# Mutating a nanobody against holo-[acyl-carrier-protein] synthase

The target was holo-[acyl-carrier-protein] synthase from Veillonellaceae.

Target sequence: MRCGIDIVQISRIEDMSMNHEKSLSRFFTEREIMYCRQRVRGQYASLAGIFAAKEAFFKALGTGFRKGKWTEVEIDHTDMGAPFFVFYGYYNQTAMALSGYMPALSISHDGDYAVAQVVWEIS

Starting nanobody, numbered sequentially: EVQLVESGGGLVQPGRSLTLSCAASGFTVSDYNMGWYRQAPGKQRELVAAIYRGEIYYADSVKGRFTISRDNAKNSIYLQMNSLRPEDTALYYCAANNPRVDRRFYWGQGTQVTVSS

All structures and binding outcomes here are computed predictions, not measurements.

## 1. R100→H, R103→W, F105→Q

The first variant combined R100→H, R103→W and F105→Q in the nanobody's CDR3 loop, and it underperformed the starting baseline in silico. Originally, R100 lay against target T78 and F84, R103 formed a salt bridge with target E121, and F105 rested on target M96 and G100 through M102. The variant could not be placed reliably, leaving its contacts unknown.

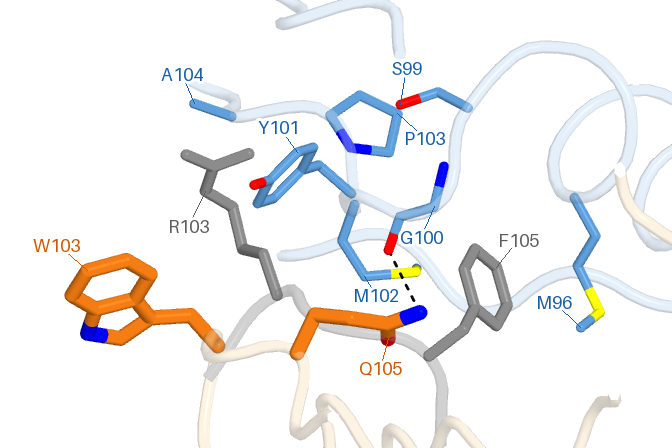
R103→W and F105→Q near target M96 and S99 through A104, with old side chains gray, new ones orange and target residues blue. Dashes in these pictures mark polar contacts in a single prediction; the discussion ignores those that don't recur across predictions.

## 2. P99→W, R103→V

Pairing P99→W with R103→V in CDR3 was predicted to weaken binding. P99 had fitted against target F84 and M102, where tryptophan may be too bulky, and valine cannot replace the salt bridge from R103 to target E121. With no dependable structure, either explanation remained possible.

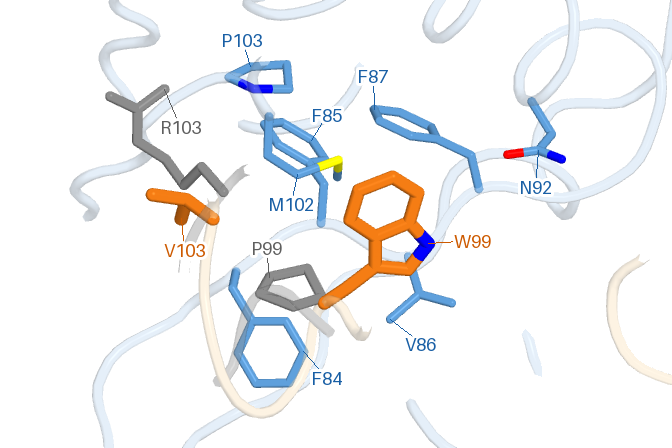
P99→W and R103→V near target F84, V86, M102 and P103.

## 3. Y52→F, R100→P, R104→F

With Y52→F in CDR2 and R100→P and R104→F in CDR3, the nanobody was less likely to bind, by the model. Y52 had contacted target V86 and Y88, R100 target T78 and F84, and R104 target Y101. Proline restricts the backbone and might have distorted CDR3, but no clear binding arrangement emerged to support this.

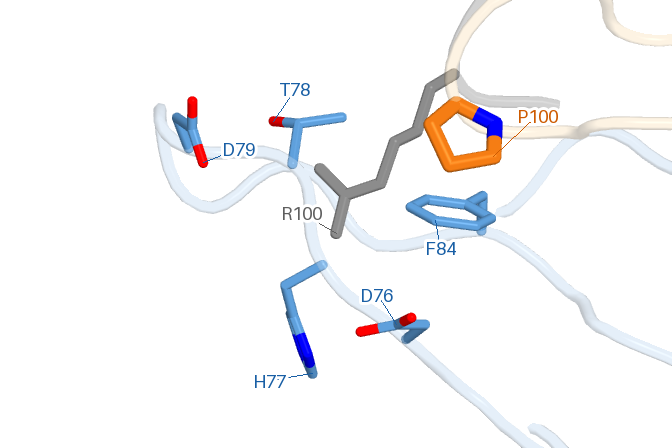
R100→P beside target D76 through D79 and F84.

## 4. R100→L

On its own, R100→L was predicted to weaken binding. Arginine had hydrogen-bonded to the backbone of target H77 while lying along target T78 and F84. Leucine offers a hydrocarbon surface without a polar tip, so this position may prefer a flexible, polar side chain, although the variant's placement was uncertain.

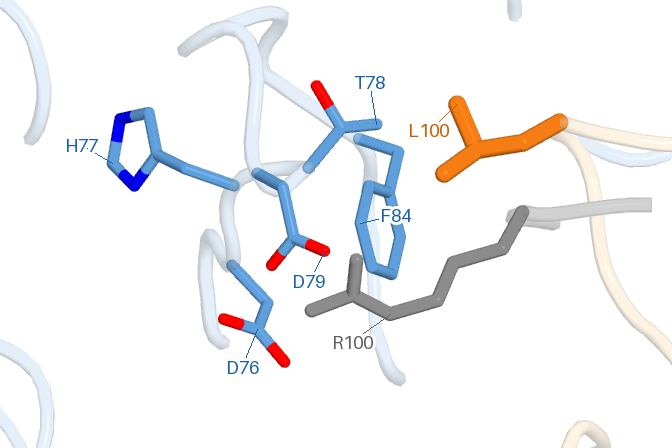
R100→L beside target H77, T78 and F84.

## 5. Y57→F, P99→Y, R100→G

The combination of Y57→F, P99→Y and R100→G underperformed in silico. Y57, in CDR2, had touched target G89 and lost only a hydroxyl. The CDR3 mutations were more drastic, enlarging one neighbor of target F84 and removing the side chain of another. The complex was too uncertain to show which mattered.

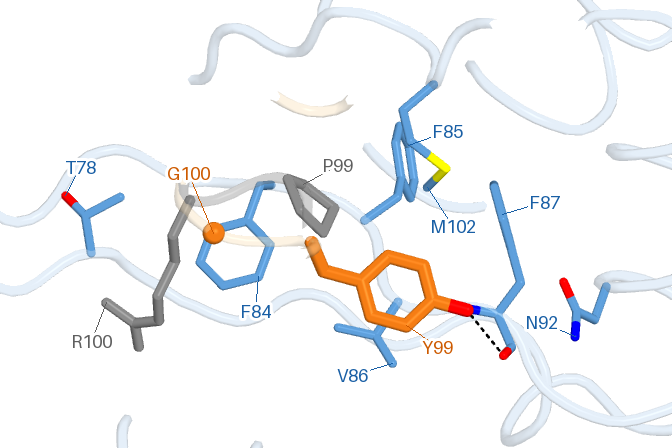
P99→Y and R100→G near target T78, F84 and M102.

## 6. P99→V, R100→V, R103→V

A variant carrying P99→V, R100→V and R103→V was predicted to bind more weakly. These CDR3 positions had covered target F84 and M102 and reached target E121. No reliable structure resulted, but short, branched valines plausibly lacked the reach and polarity of the two arginines.

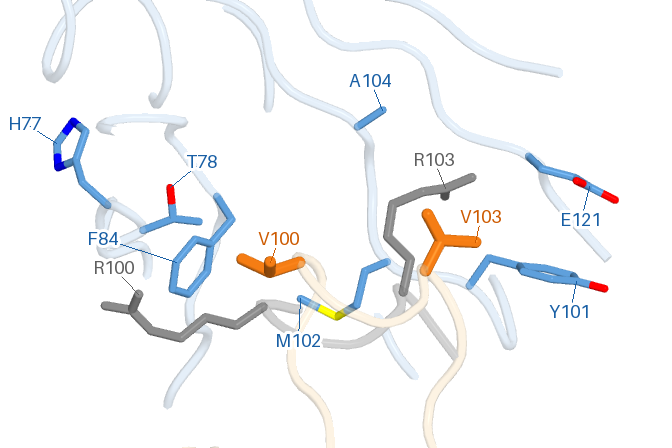
R103→V and R100→V near target T78, F84, M102 and E121.

## 7. Y57→R, R100→K, R103→K

Together, Y57→R, R100→K and R103→K made binding less likely, by the model. Lysine keeps the positive charge but lacks the flat guanidinium group with which R100 and R103 had hydrogen-bonded to the target backbone. Charge alone may have been insufficient, or the new arginine may have fitted poorly near target G89. The new contacts were unresolved.

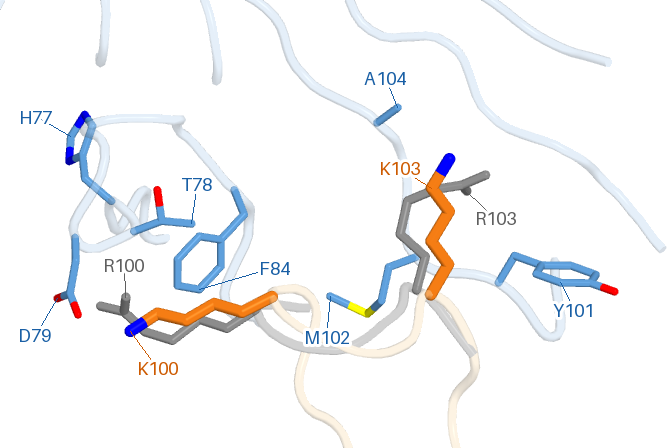
R103→K and R100→K near target H77, F84, Y101 and M102.

## 8. R53→H, E55→Q, F105→L

R53→H and E55→Q in CDR2, joined by F105→L, underperformed in silico. R53 had formed a salt bridge with target D76, which a mostly neutral histidine would struggle to keep. E55 had only grazed target R31 and Y88, whereas F105 lay against target M96 and M102. Without a credible complex, no single mutation could be blamed.

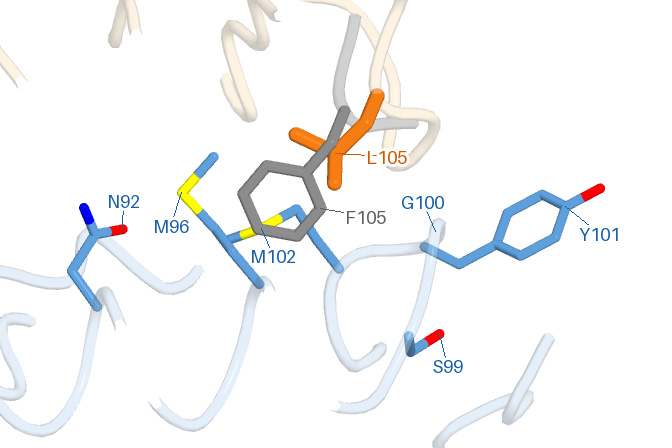
F105→L beside target N92, M96 and S99 through M102.

## 9. R100→Y, R103→H

Weaker binding was predicted for R100→Y with R103→H. Rings replaced two flexible, charged side chains that had reached the target backbone at H77 and M102. Losing the pairing with target E121 may have contributed, though the model did not settle on a placement.

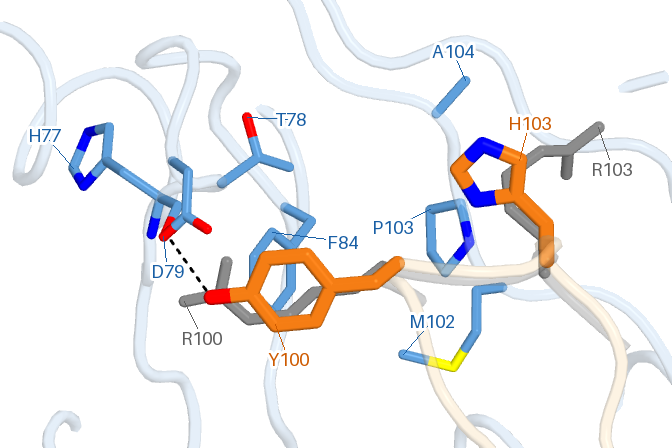
R103→H and R100→Y near target H77, T78, F84 and M102.

## 10. Y57→H, N97→K

The variant with Y57→H and N97→K was less likely to bind, by the model. Y57 had rested on target G89, and N97, in CDR3, had just brushed target M102. These modest contacts did not explain the result, and the new ones could not be determined.

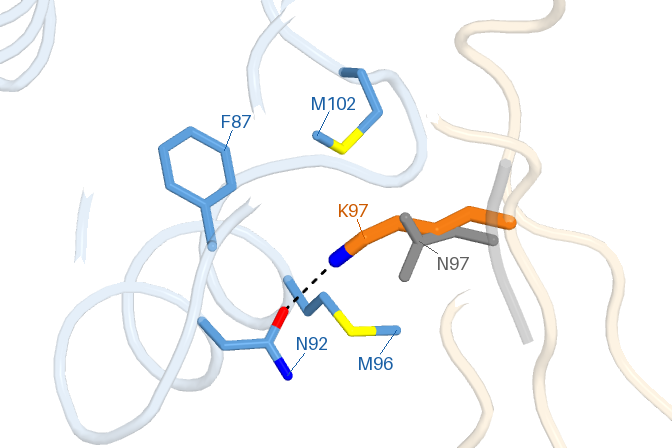
N97→K near target F87, N92, M96 and M102.

## 11. R53→Y, R103→Y

Introducing R53→Y and R103→Y was predicted to weaken binding. The arginines had paired with target D76 and E121, respectively, and neutral tyrosine can form neither salt bridge. That loss was a plausible cause, but no trustworthy structure was available to check it.

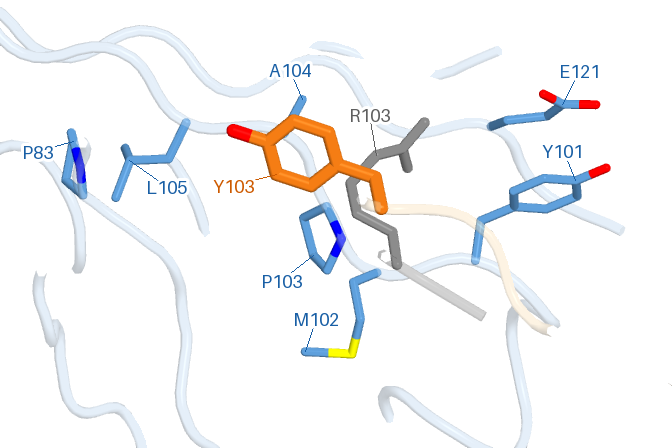
R103→Y near target Y101 through L105 and E121.

## 12. R100→Q

R100→Q left predicted binding about the same, so the starting design remained the baseline. Glutamine kept the contact with target T78 but gave up target F84 and the hydrogen bond to target H77. Among other adjustments, binder Y52 picked up target F84. Arginine thus seemed dispensable here, and the contrast with leucine suggested that polarity mattered more than charge.

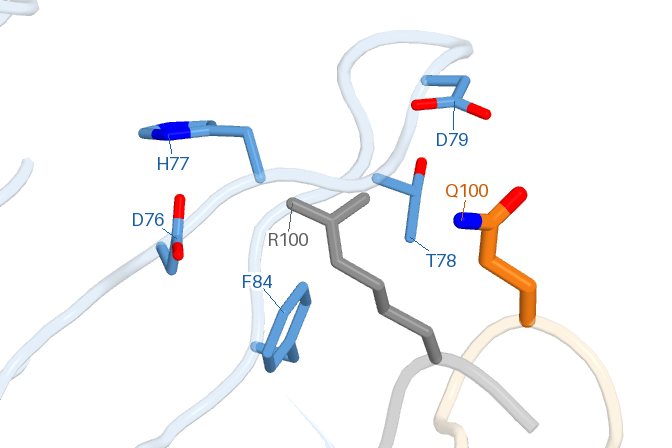
R100→Q beside target H77, T78 and F84.

## 13. N97→R

The N97→R variant roughly matched the baseline in silico and was not kept. The longer side chain made fuller contact with target M102, but the nanobody shifted. Binder Y37 traded its hydrogen bond with target N92 for one with the backbone of target M96, binder N33 took over N92, and binder Y52 left target V86. Gains and losses may have cancelled.

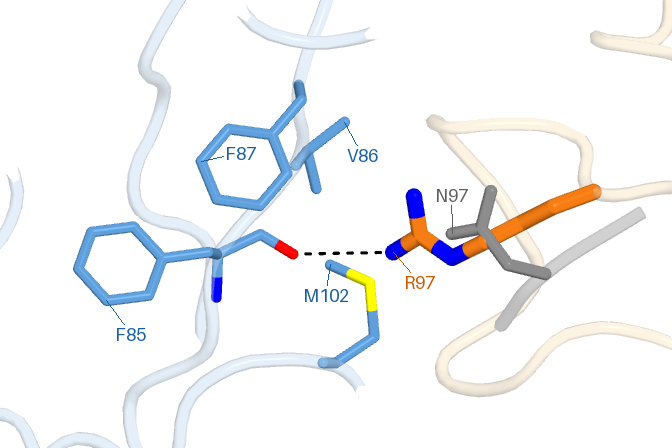
N97→R near target F85, V86, F87 and M102.

## 14. Y52→A, Y57→T

With Y52→A and Y57→T in CDR2, the variant outperformed the starting design in silico and became the baseline. A52 still touched target Y88 but no longer V86, and T57 only skimmed target G89. Binder R100 also lost contact with target T78.

Reduced contact does not readily explain an improvement. Smaller side chains may have let CDR2 sit more comfortably against the target's Y88–G89 loop, but neither mutation was tested alone.

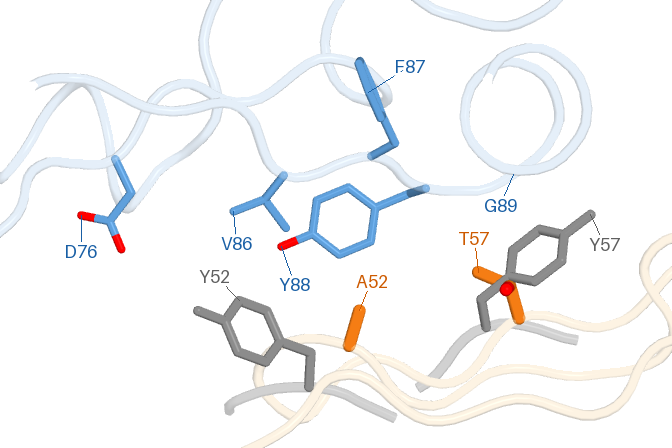
Y52→A and Y57→T near target V86, Y88 and G89.

## 15. E55→D, V101→I

Adding E55→D and V101→I to the new baseline was predicted to weaken binding, and the variant was set aside. E55 had lightly touched target Y88, whereas D55 formed a salt bridge with target R31. Binder R100 gained another with target D79, while binder position 101 made no lasting contact before or after. The contacts did not account for the decline, a reminder that extra salt bridges need not improve a design.

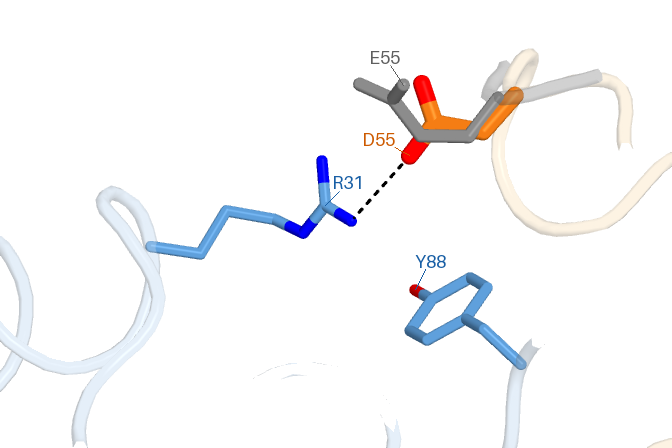
E55→D near target R31 and Y88.

## 16. E55→D, P99→A, V101→I

The variant combining E55→D, P99→A and V101→I was predicted to bind more tightly, and all three mutations entered the baseline. It differed from the previous variant only by P99→A, so alanine made the difference in this background.

Like proline, A99 lay against target F84 and M102. D55 merely brushed target Y88, I101 made no stable contact, and binder F105 additionally reached target A95 and S99. Removing the proline ring may have relaxed CDR3 while keeping the side chain small.

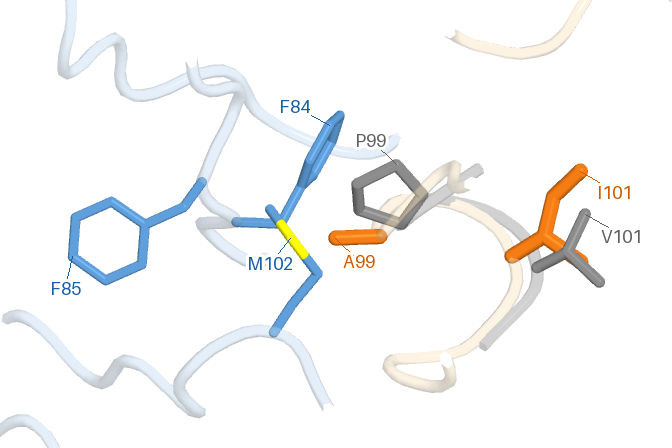
P99→A and V101→I near target F84, F85 and M102.

## 17. F105→I

The single mutation F105→I was predicted to strengthen binding greatly and was carried into the baseline. Isoleucine gave up target A95 and S99 but kept M96, G100, Y101 and M102, including the backbone hydrogen bond to G100.

Binder R103 lost its packing against target M102, while framework L47 gained contacts with target G89 and N92 and a hydrogen bond from its backbone to target Q93. A more compact hydrophobic side chain may have allowed the framework to settle against the target helix.

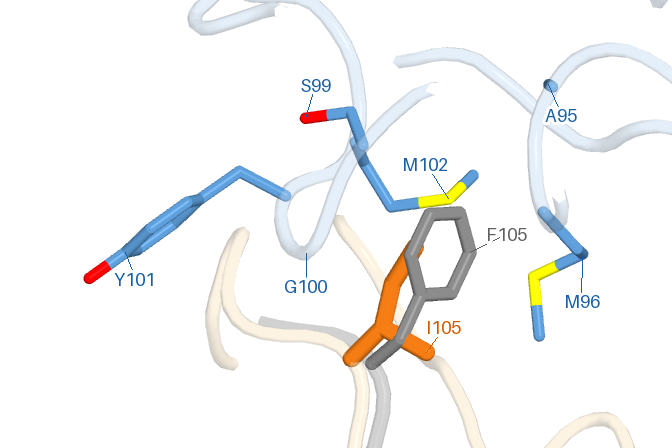
F105→I beside target A95, M96 and S99 through M102.

## 18. R103→W

Tested alone, R103→W underperformed the baseline in silico and was dropped. Tryptophan preserved the backbone pairing with target M102 and lay against target M102, P103 and A104. However, it lost arginine's salt bridge to target E121 and its side-chain hydrogen bond to the M102 backbone, and binder L47 left target N92. Added packing apparently could not replace these interactions.

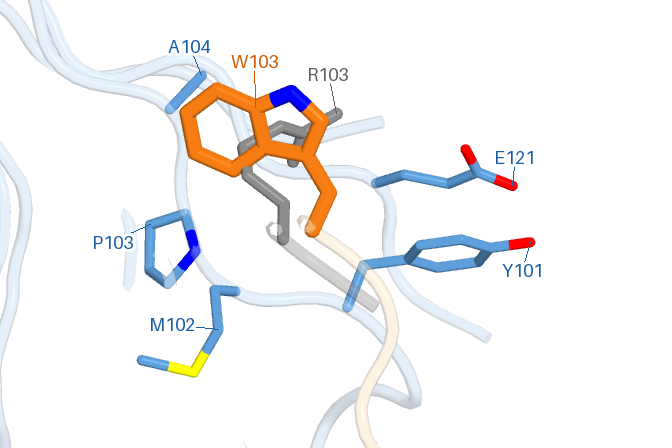
R103→W beside target Y101 through A104 and E121.

## The final design and what the predictions favor

Variant 17 was the best overall and was predicted to bind far more tightly than the start. It carried Y52→A, E55→D, Y57→T, P99→A, V101→I and F105→I.

Final sequence: EVQLVESGGGLVQPGRSLTLSCAASGFTVSDYNMGWYRQAPGKQRELVAAIARGDITYADSVKGRFTISRDNAKNSIYLQMNSLRPEDTALYYCAANNARIDRRIYWGQGTQVTVSS

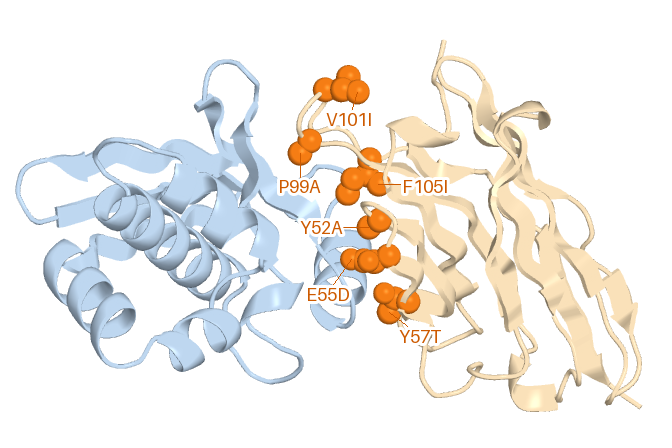
The final complex, with the target pale blue, the binder pale orange and side chains that differ from the start as orange spheres.

The predictions favor a CDR3 whose backbone pairs with target G100 and M102. They prefer compact, hydrophobic isoleucine at binder position 105, arginine at 103 to reach target E121, and small alanine at 99 against target F84 and M102. Binder position 100 appears to suit a flexible, polar residue, either arginine or glutamine.

In CDR2, the predictions favor the smaller pair A52 and T57 over two tyrosines. The best design also retained R53, paired with target E74 and D76, and framework Y37, L47 and W107 along the target helix bearing N92 and M96, though none of these four was tested alone.

The clearest changes to avoid are leucine at binder position 100 and tryptophan at 103. Large aromatics at 99 and other replacements of R53 or R103 also appeared only in variants predicted to be weaker, but always alongside other mutations.